# Designing a minibinder against the molybdopterin synthase sulfur carrier subunit

The target is the bacterial molybdopterin synthase sulfur carrier subunit.

Target sequence: MPRVDVELPSVLTGLLGVPRVVPVEASCLADALRELSELHPTIDVHLFDETGGFREHVLCFHNDTNTRWLDGTDVALADGDRITIMQAVSGG

Starting binder sequence: PSESDRLENRFMEVRYEVADVINAGKATPEKKKELVAKYKAVIAEEKKLSPRMAKIYEQMANMNMDEFDRAYARQNQ

All structures and binding outcomes here are computed predictions, and none comes from a laboratory measurement.

Step 1. What does E8D do to the starting design, our parent until something outranks it? In binder helix 1, Glu8 hydrogen-bonds to the side chain and backbone of target Ser10, forms a salt bridge with Arg20 and rests against Met86. Result: predicted binding is reduced, and the binder has no reliable placement. Aspartate keeps the charge but is one carbon shorter, so it probably cannot reach all three partners.

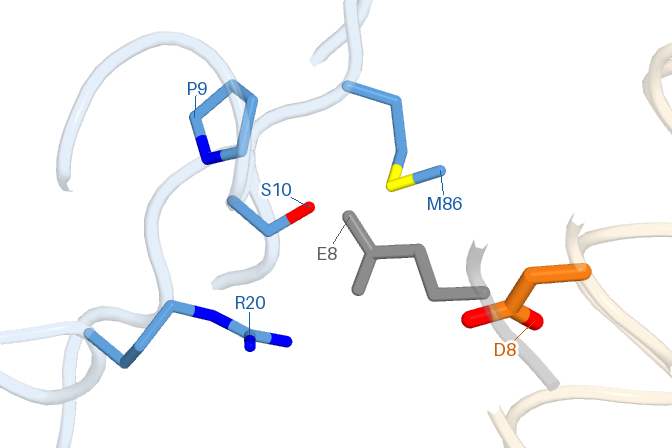
E8D beside target Pro9, Ser10, Arg20 and Met86, with the old side chain in gray, the new one in orange and target residues in blue. Here and below, any dashes link polar atoms that lie close in one sampled model; the text goes by what most predictions agree on, which may be fewer bonds.

Step 2. Does the choice of positive side chain matter in K55R? Lys55, in binder helix 3, lies against target Asp64 and forms a salt bridge with it. Result: predicted binding is essentially unchanged, and the parent stays. Arg55 keeps the salt bridge, while binder Tyr57 picks up a contact with target Met86. Either positive residue seems to satisfy the aspartate.

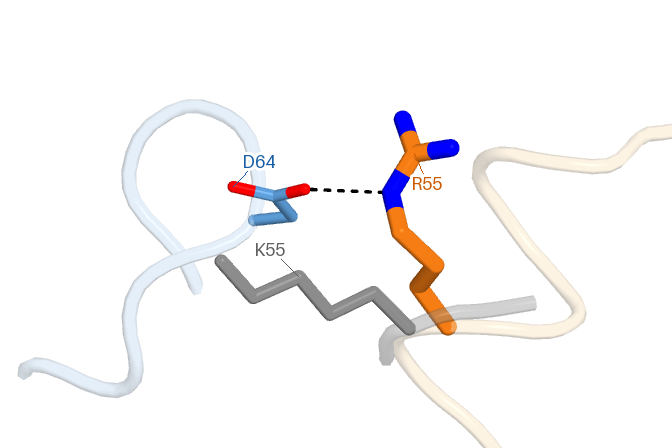
K55R next to target Asp64.

Step 3. What follows from A19G/R52E? Binder Ala19 has no steady target contact, while Arg52 in helix 3 pairs with target Glu7, hydrogen-bonds to Thr84 and lies against the like-charged Arg82. Result: the variant ranks lower, with an uncertain docking position. Target Glu7 may repel the new glutamate, or glycine may loosen helix 1; the two effects cannot be separated.

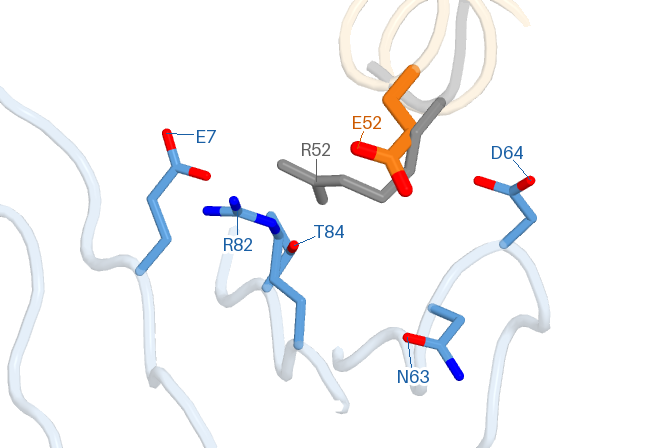
R52E among target Glu7, Asp64, Arg82 and Thr84.

Step 4. How does the interface respond to M60R? Binder Met60, in helix 3, nestles against target Leu59, Phe61 and Met86. Result: the predicted effect is negative, and no dependable complex emerges. Those target residues form a hydrophobic patch, where burying a charge without a partner is probably costly.

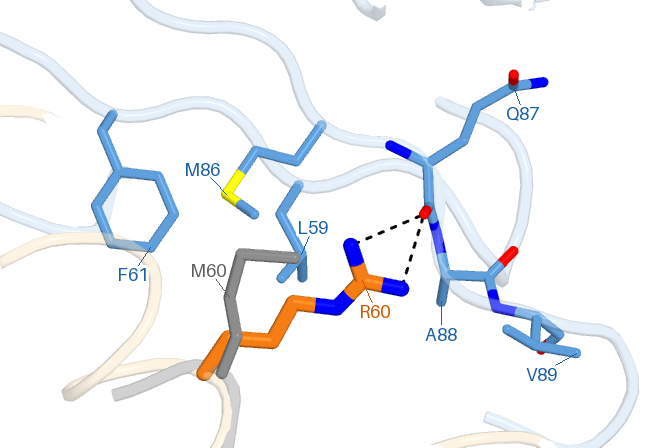
M60R facing target Leu59, Phe61, Met86 and Ala88.

Step 5. What about R15K/R52L? Binder Arg15, in helix 1, leans on target Ala88 and Val89, and binder Arg52 engages target Glu7, Arg82 and Thr84. Result: the pair ranks about level with the parent and is not kept. Lys15 only grazes target Ala88, Leu52 settles against target Asn63, Asp64 and Arg82, and binder Ile56 loses touch with Asp64. The salt bridge to Glu7 appears replaceable, perhaps because leucine adds packing and removes the repulsion with Arg82.

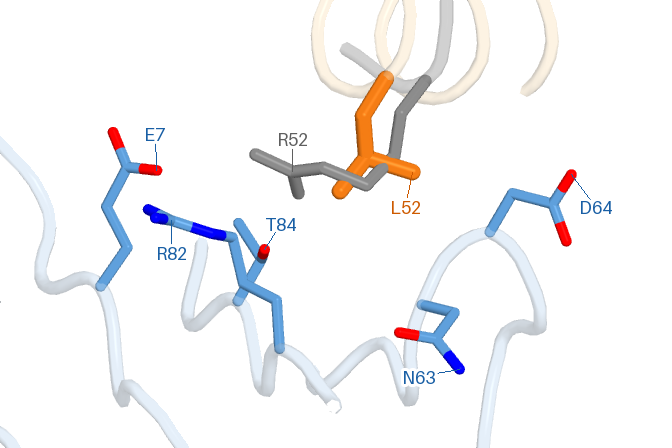
R52L with target Glu7, Asn63, Asp64, Arg82 and Thr84.

Step 6. Where does N23S/I56M leave the design? Binder Asn23 just brushes target Gly91, whereas Ile56 in helix 3 sits against target Phe61, Asp64 and Thr84. Result: there is a predicted loss, and the binder's position is unresolved. Flexible methionine may fit this site less well than branched isoleucine, though the serine could also contribute.

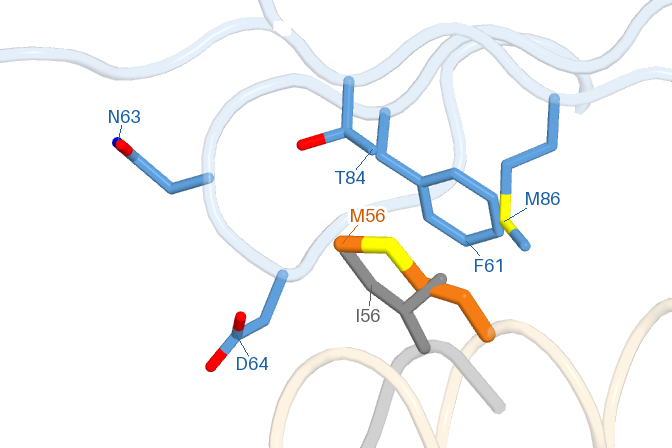
I56M near target Phe61, Asp64, Thr84 and Met86.

Step 7. What happens with E67I, which trades an acid for a hydrophobic side chain? Glu67, in binder helix 3, makes no lasting contact with the target in the parent. Result: the design ranks lower and cannot be placed with confidence. The parent's contacts do not explain this.

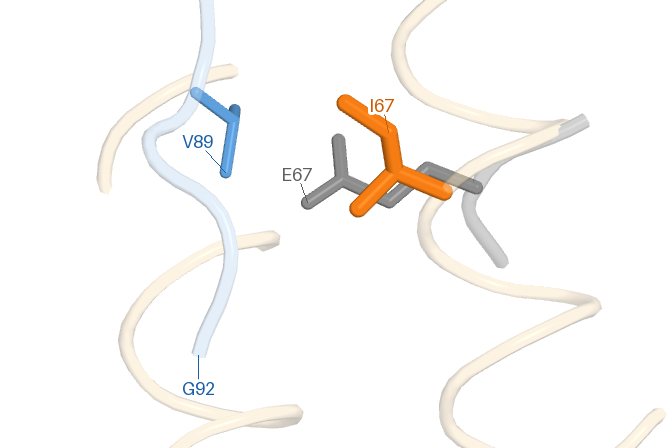
E67I with target Val89 and Gly92.

Step 8. And if two lysines arrive together, as R15K/E67K? Binder Arg15 touches target Ala88 and Val89, while binder Glu67 has no regular partner. Result: predicted binding is reduced, leaving no trustworthy contacts to examine. R15K was part of a neutral pair in step 5 and replacing Glu67 alone was unfavorable in step 7, so suspicion falls on the charge reversal, without proof.

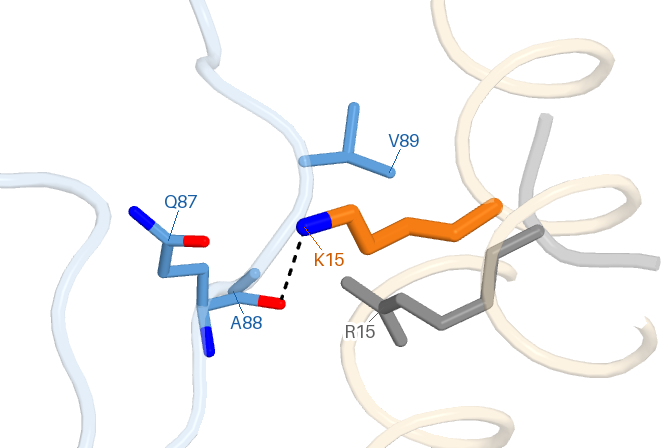
R15K alongside target Gln87, Ala88 and Val89.

Step 9. What does E8Q do, keeping the length but removing the charge? Binder Glu8 reaches target Ser10, Arg20 and Met86. Result: the effect is predicted to be negative, with no settled arrangement of the two chains. Glutamine can still make hydrogen bonds but cannot form a salt bridge with Arg20, which suggests that the charge matters.

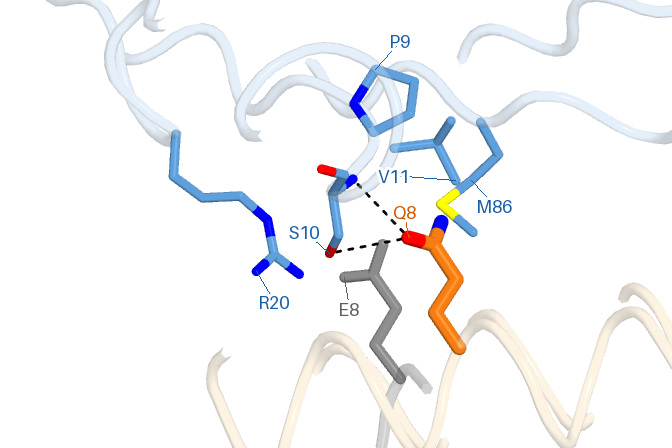
E8Q beside target Ser10, Val11, Arg20 and Met86.

Step 10. How does a small polar residue fare in I56S? Binder Ile56 contacts target Phe61, Asp64 and Thr84. Result: the variant ranks below the parent, and its binding mode is unclear. Serine probably leaves the phenylalanine ring poorly covered, and it is also a weaker helix former.

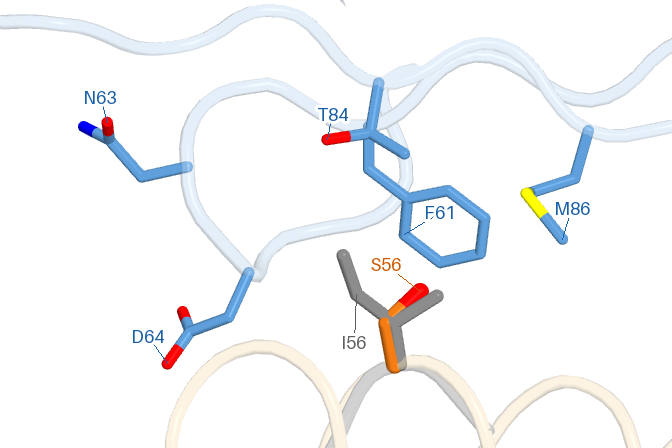
I56S laid onto the parent's pose, near target Phe61, Asp64, Thr84 and Met86.

Step 11. What is the effect of D5L? Asp5, early in binder helix 1, forms a salt bridge with target Arg20. Result: a predicted loss follows, without a convincing placement. Leucine cannot pair with the arginine, which seems to be held best by binder Asp5 and Glu8 together, about one helical turn apart.

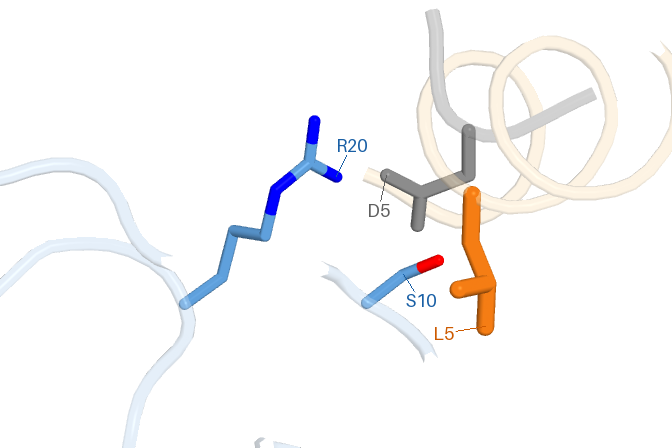
D5L close to target Ser10 and Arg20.

Step 12. What do we expect of E8L/R15K? Binder Glu8 meets target Ser10, Arg20 and Met86, and binder Arg15 meets target Ala88 and Val89. Result: predicted binding is reduced, and the complex is poorly defined. Leucine might suit Met86, but its side chain offers neither a hydrogen bond nor a charge. That reading agrees with step 9, although the lysine may share the blame.

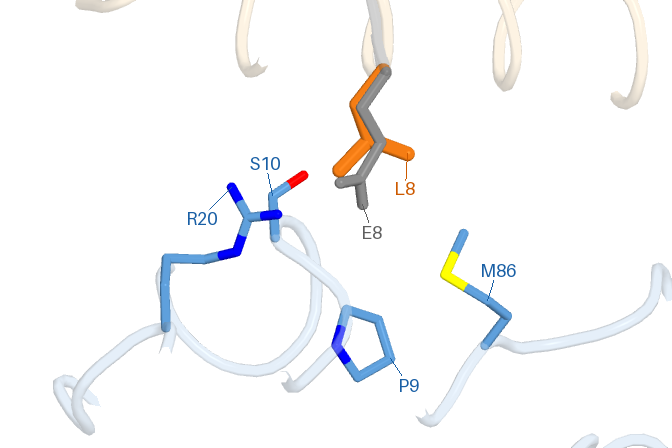
E8L superimposed on the parent's pose, with target Pro9, Ser10, Arg20 and Met86.

Step 13. How does a ring compare with an amide in Q59H? Gln59, in binder helix 3, touches target Phe61 and hydrogen-bonds to the backbone of Asp64. Result: histidine ranks lower, and its contacts cannot be reliably assigned. The stiffer ring may be unable to serve both partners at once.

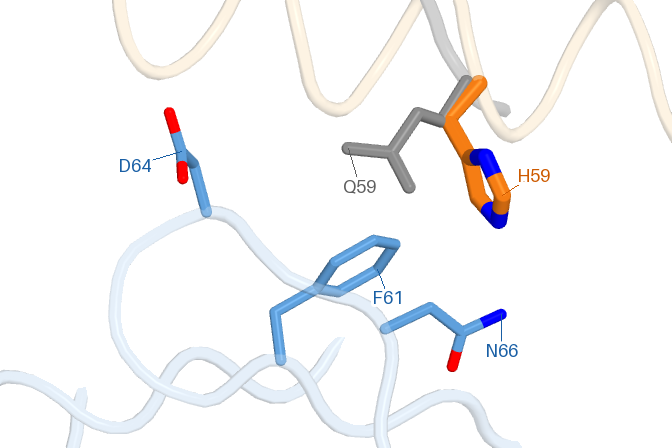
Q59H among target Phe61, Asp64 and Asn66.

Step 14. What comes of E8D/R15Q? In the parent, binder Glu8 engages target Ser10, Arg20 and Met86, and binder Arg15 rests on target Ala88 and Val89. Result: the predicted gain is large, and this variant becomes the parent. Asp8 keeps only the Arg20 salt bridge, while Gln15 lies against Val89 and hydrogen-bonds to its backbone. Elsewhere, binder Met12 now touches target Val11, binder Met53 and Tyr57 reach target Met86, and binder Ile56 leaves target Asp64. Only R15Q separates this variant from that of step 1, so glutamine is the likely source of the gain, perhaps by anchoring the target's C-terminal tail.

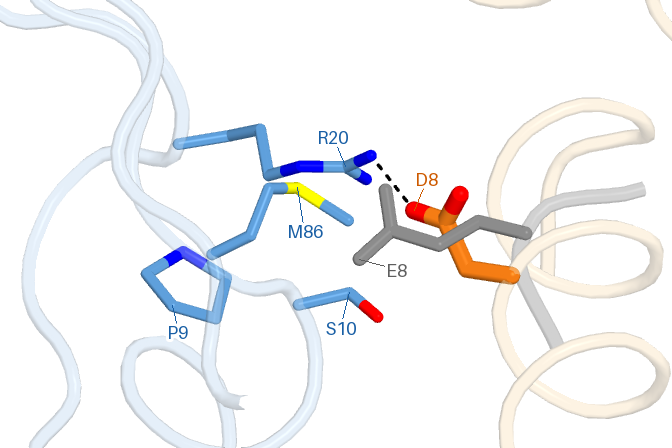
E8D with target Pro9, Ser10, Arg20 and Met86.

Step 15. What does I56M do by itself in this parent? Binder Ile56 now sits against target Phe61 and Thr84. Result: the design ranks far lower and loses its well-defined placement. Unlike in step 6, the edit stands alone. Hydrophobicity seems insufficient here, and the site probably favors the compact, branched shape of isoleucine.

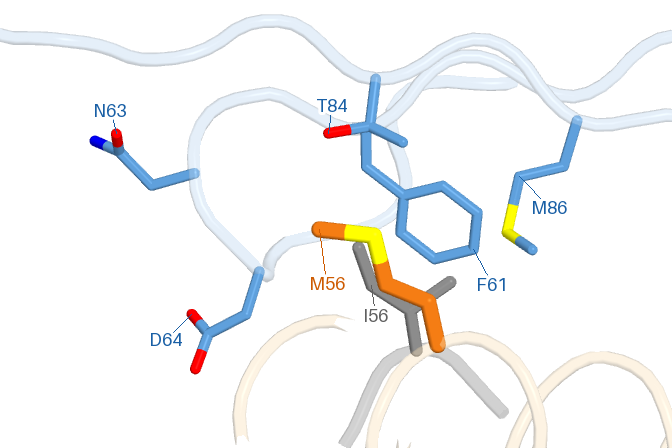
I56M facing target Phe61, Asp64, Thr84 and Met86.

Step 16. How does a longer, charged side chain behave in N23R? Asn23, late in binder helix 1, hydrogen-bonds in this parent to the backbone of target Gly92. Result: predicted binding is improved, and the edit is carried forward. Arg23 hydrogen-bonds to the backbone of target Ser90 and lies along Gly91. A glycine-rich tail offers mostly backbone, which plausibly suits a long hydrogen-bond donor.

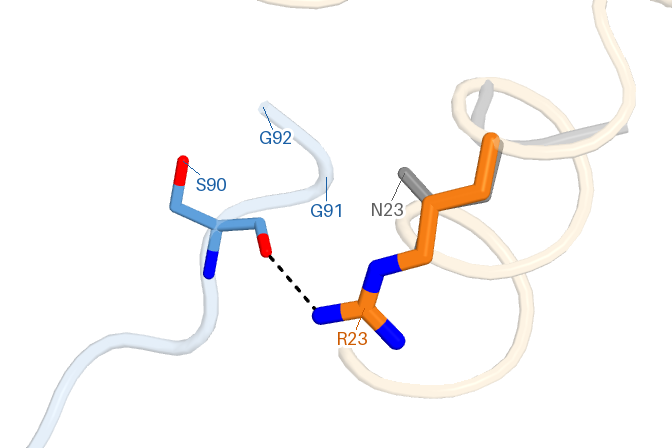
N23R alongside target Ser90, Gly91 and Gly92.

Step 17. Which way does D8T/I56Y move the design? Binder Asp8 pairs with target Arg20, and binder Ile56 touches target Phe61 and Thr84. Result: the predicted effect is strongly negative, with no credible docking, so the parent stays. Threonine gives up the charge and tyrosine may crowd its site; either or both could be responsible.

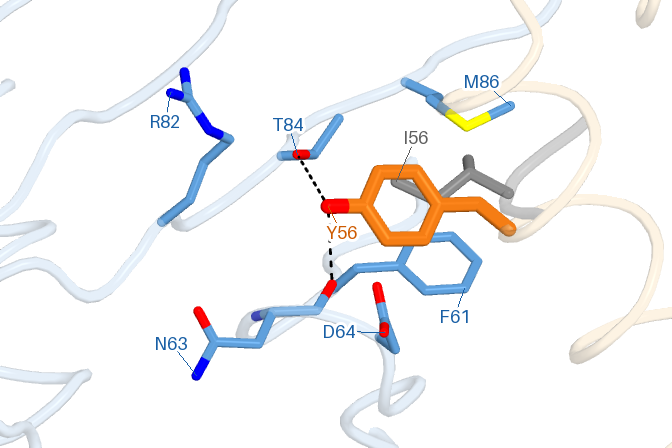
I56Y among target Phe61, Asp64, Arg82, Thr84 and Met86.

Step 18. What happens when D8E restores the original residue? Binder Asp8 has just its salt bridge with target Arg20. Result: the variant ranks higher and is kept. Glu8 retains that bridge, hydrogen-bonds to the backbone of target Ser10 and rests against Ser10 and Met86. The extra carbon apparently supplies useful reach, in agreement with step 1, so the gain in step 14 probably came despite E8D.

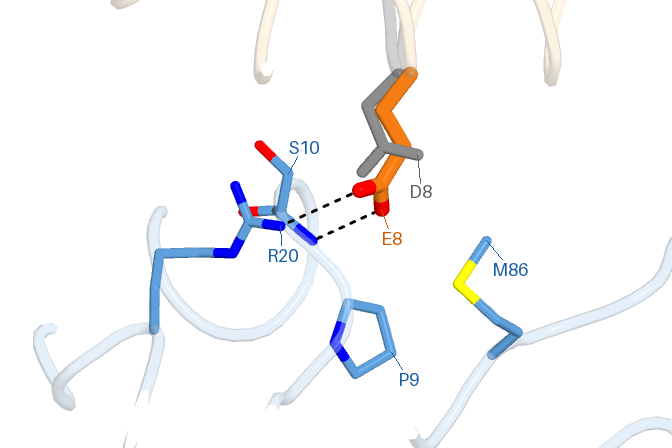
D8E beside target Pro9, Ser10, Arg20 and Met86.

The best design overall is that of step 18. It differs from the start only by R15Q/N23R, yet ranks far higher and has a confidently predicted interface.

Final binder sequence: PSESDRLENRFMEVQYEVADVIRAGKATPEKKKELVAKYKAVIAEEKKLSPRMAKIYEQMANMNMDEFDRAYARQNQ

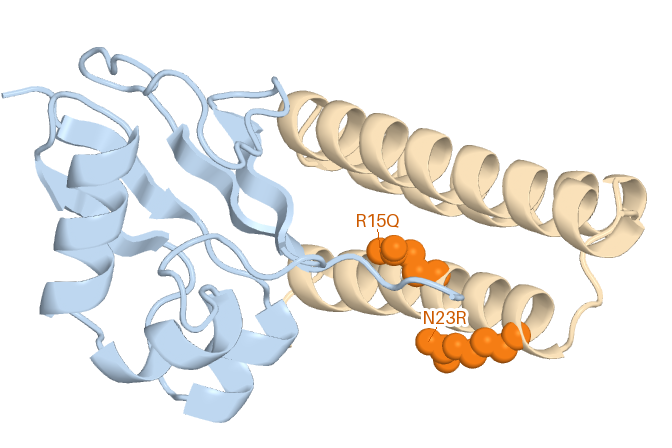
The whole final complex, with the target in pale blue, the binder in pale orange and the side chains changed by R15Q/N23R as orange spheres.

So what does this target want from a binder? Around target Ser10 and Arg20, the predictions favor two acids on helix 1, Asp5 and Glu8. Aspartate at position 8 is workable alongside Gln15, but glutamate ranks higher in both settings tested.

Along the target's tail, they favor side chains that hydrogen-bond to backbone: binder Gln15 for Val89 and binder Arg23 for Ser90. Binder Tyr16 and Ile22 add packing against target Val89 and Gly91, respectively. In the final model, binder Glu67 also hydrogen-bonds to target Ser90 and the backbone of Gly91 and Gly92, which may be why variants replacing it rank lower.

Over the target's strands, at Leu59, Phe61, Thr84 and Met86, the favored design presents a largely hydrophobic face of helix 3: Met53, Ile56, Tyr57, Met60 and Met63, of which only Ile56 and Met60 were tested by edits. At its rim, binder Gln59 and a positive residue at position 55 suit target Asp64, while binder position 52 appears to accept arginine or leucine.

The predictions argue against removing the acids at binder positions 5, 8 and 67, putting arginine at 60 or histidine at 59, and exchanging Ile56 for a smaller polar or more flexible residue. Tyrosine at 56 and glutamate at 52 also look unfavorable, though each was tried only alongside another edit.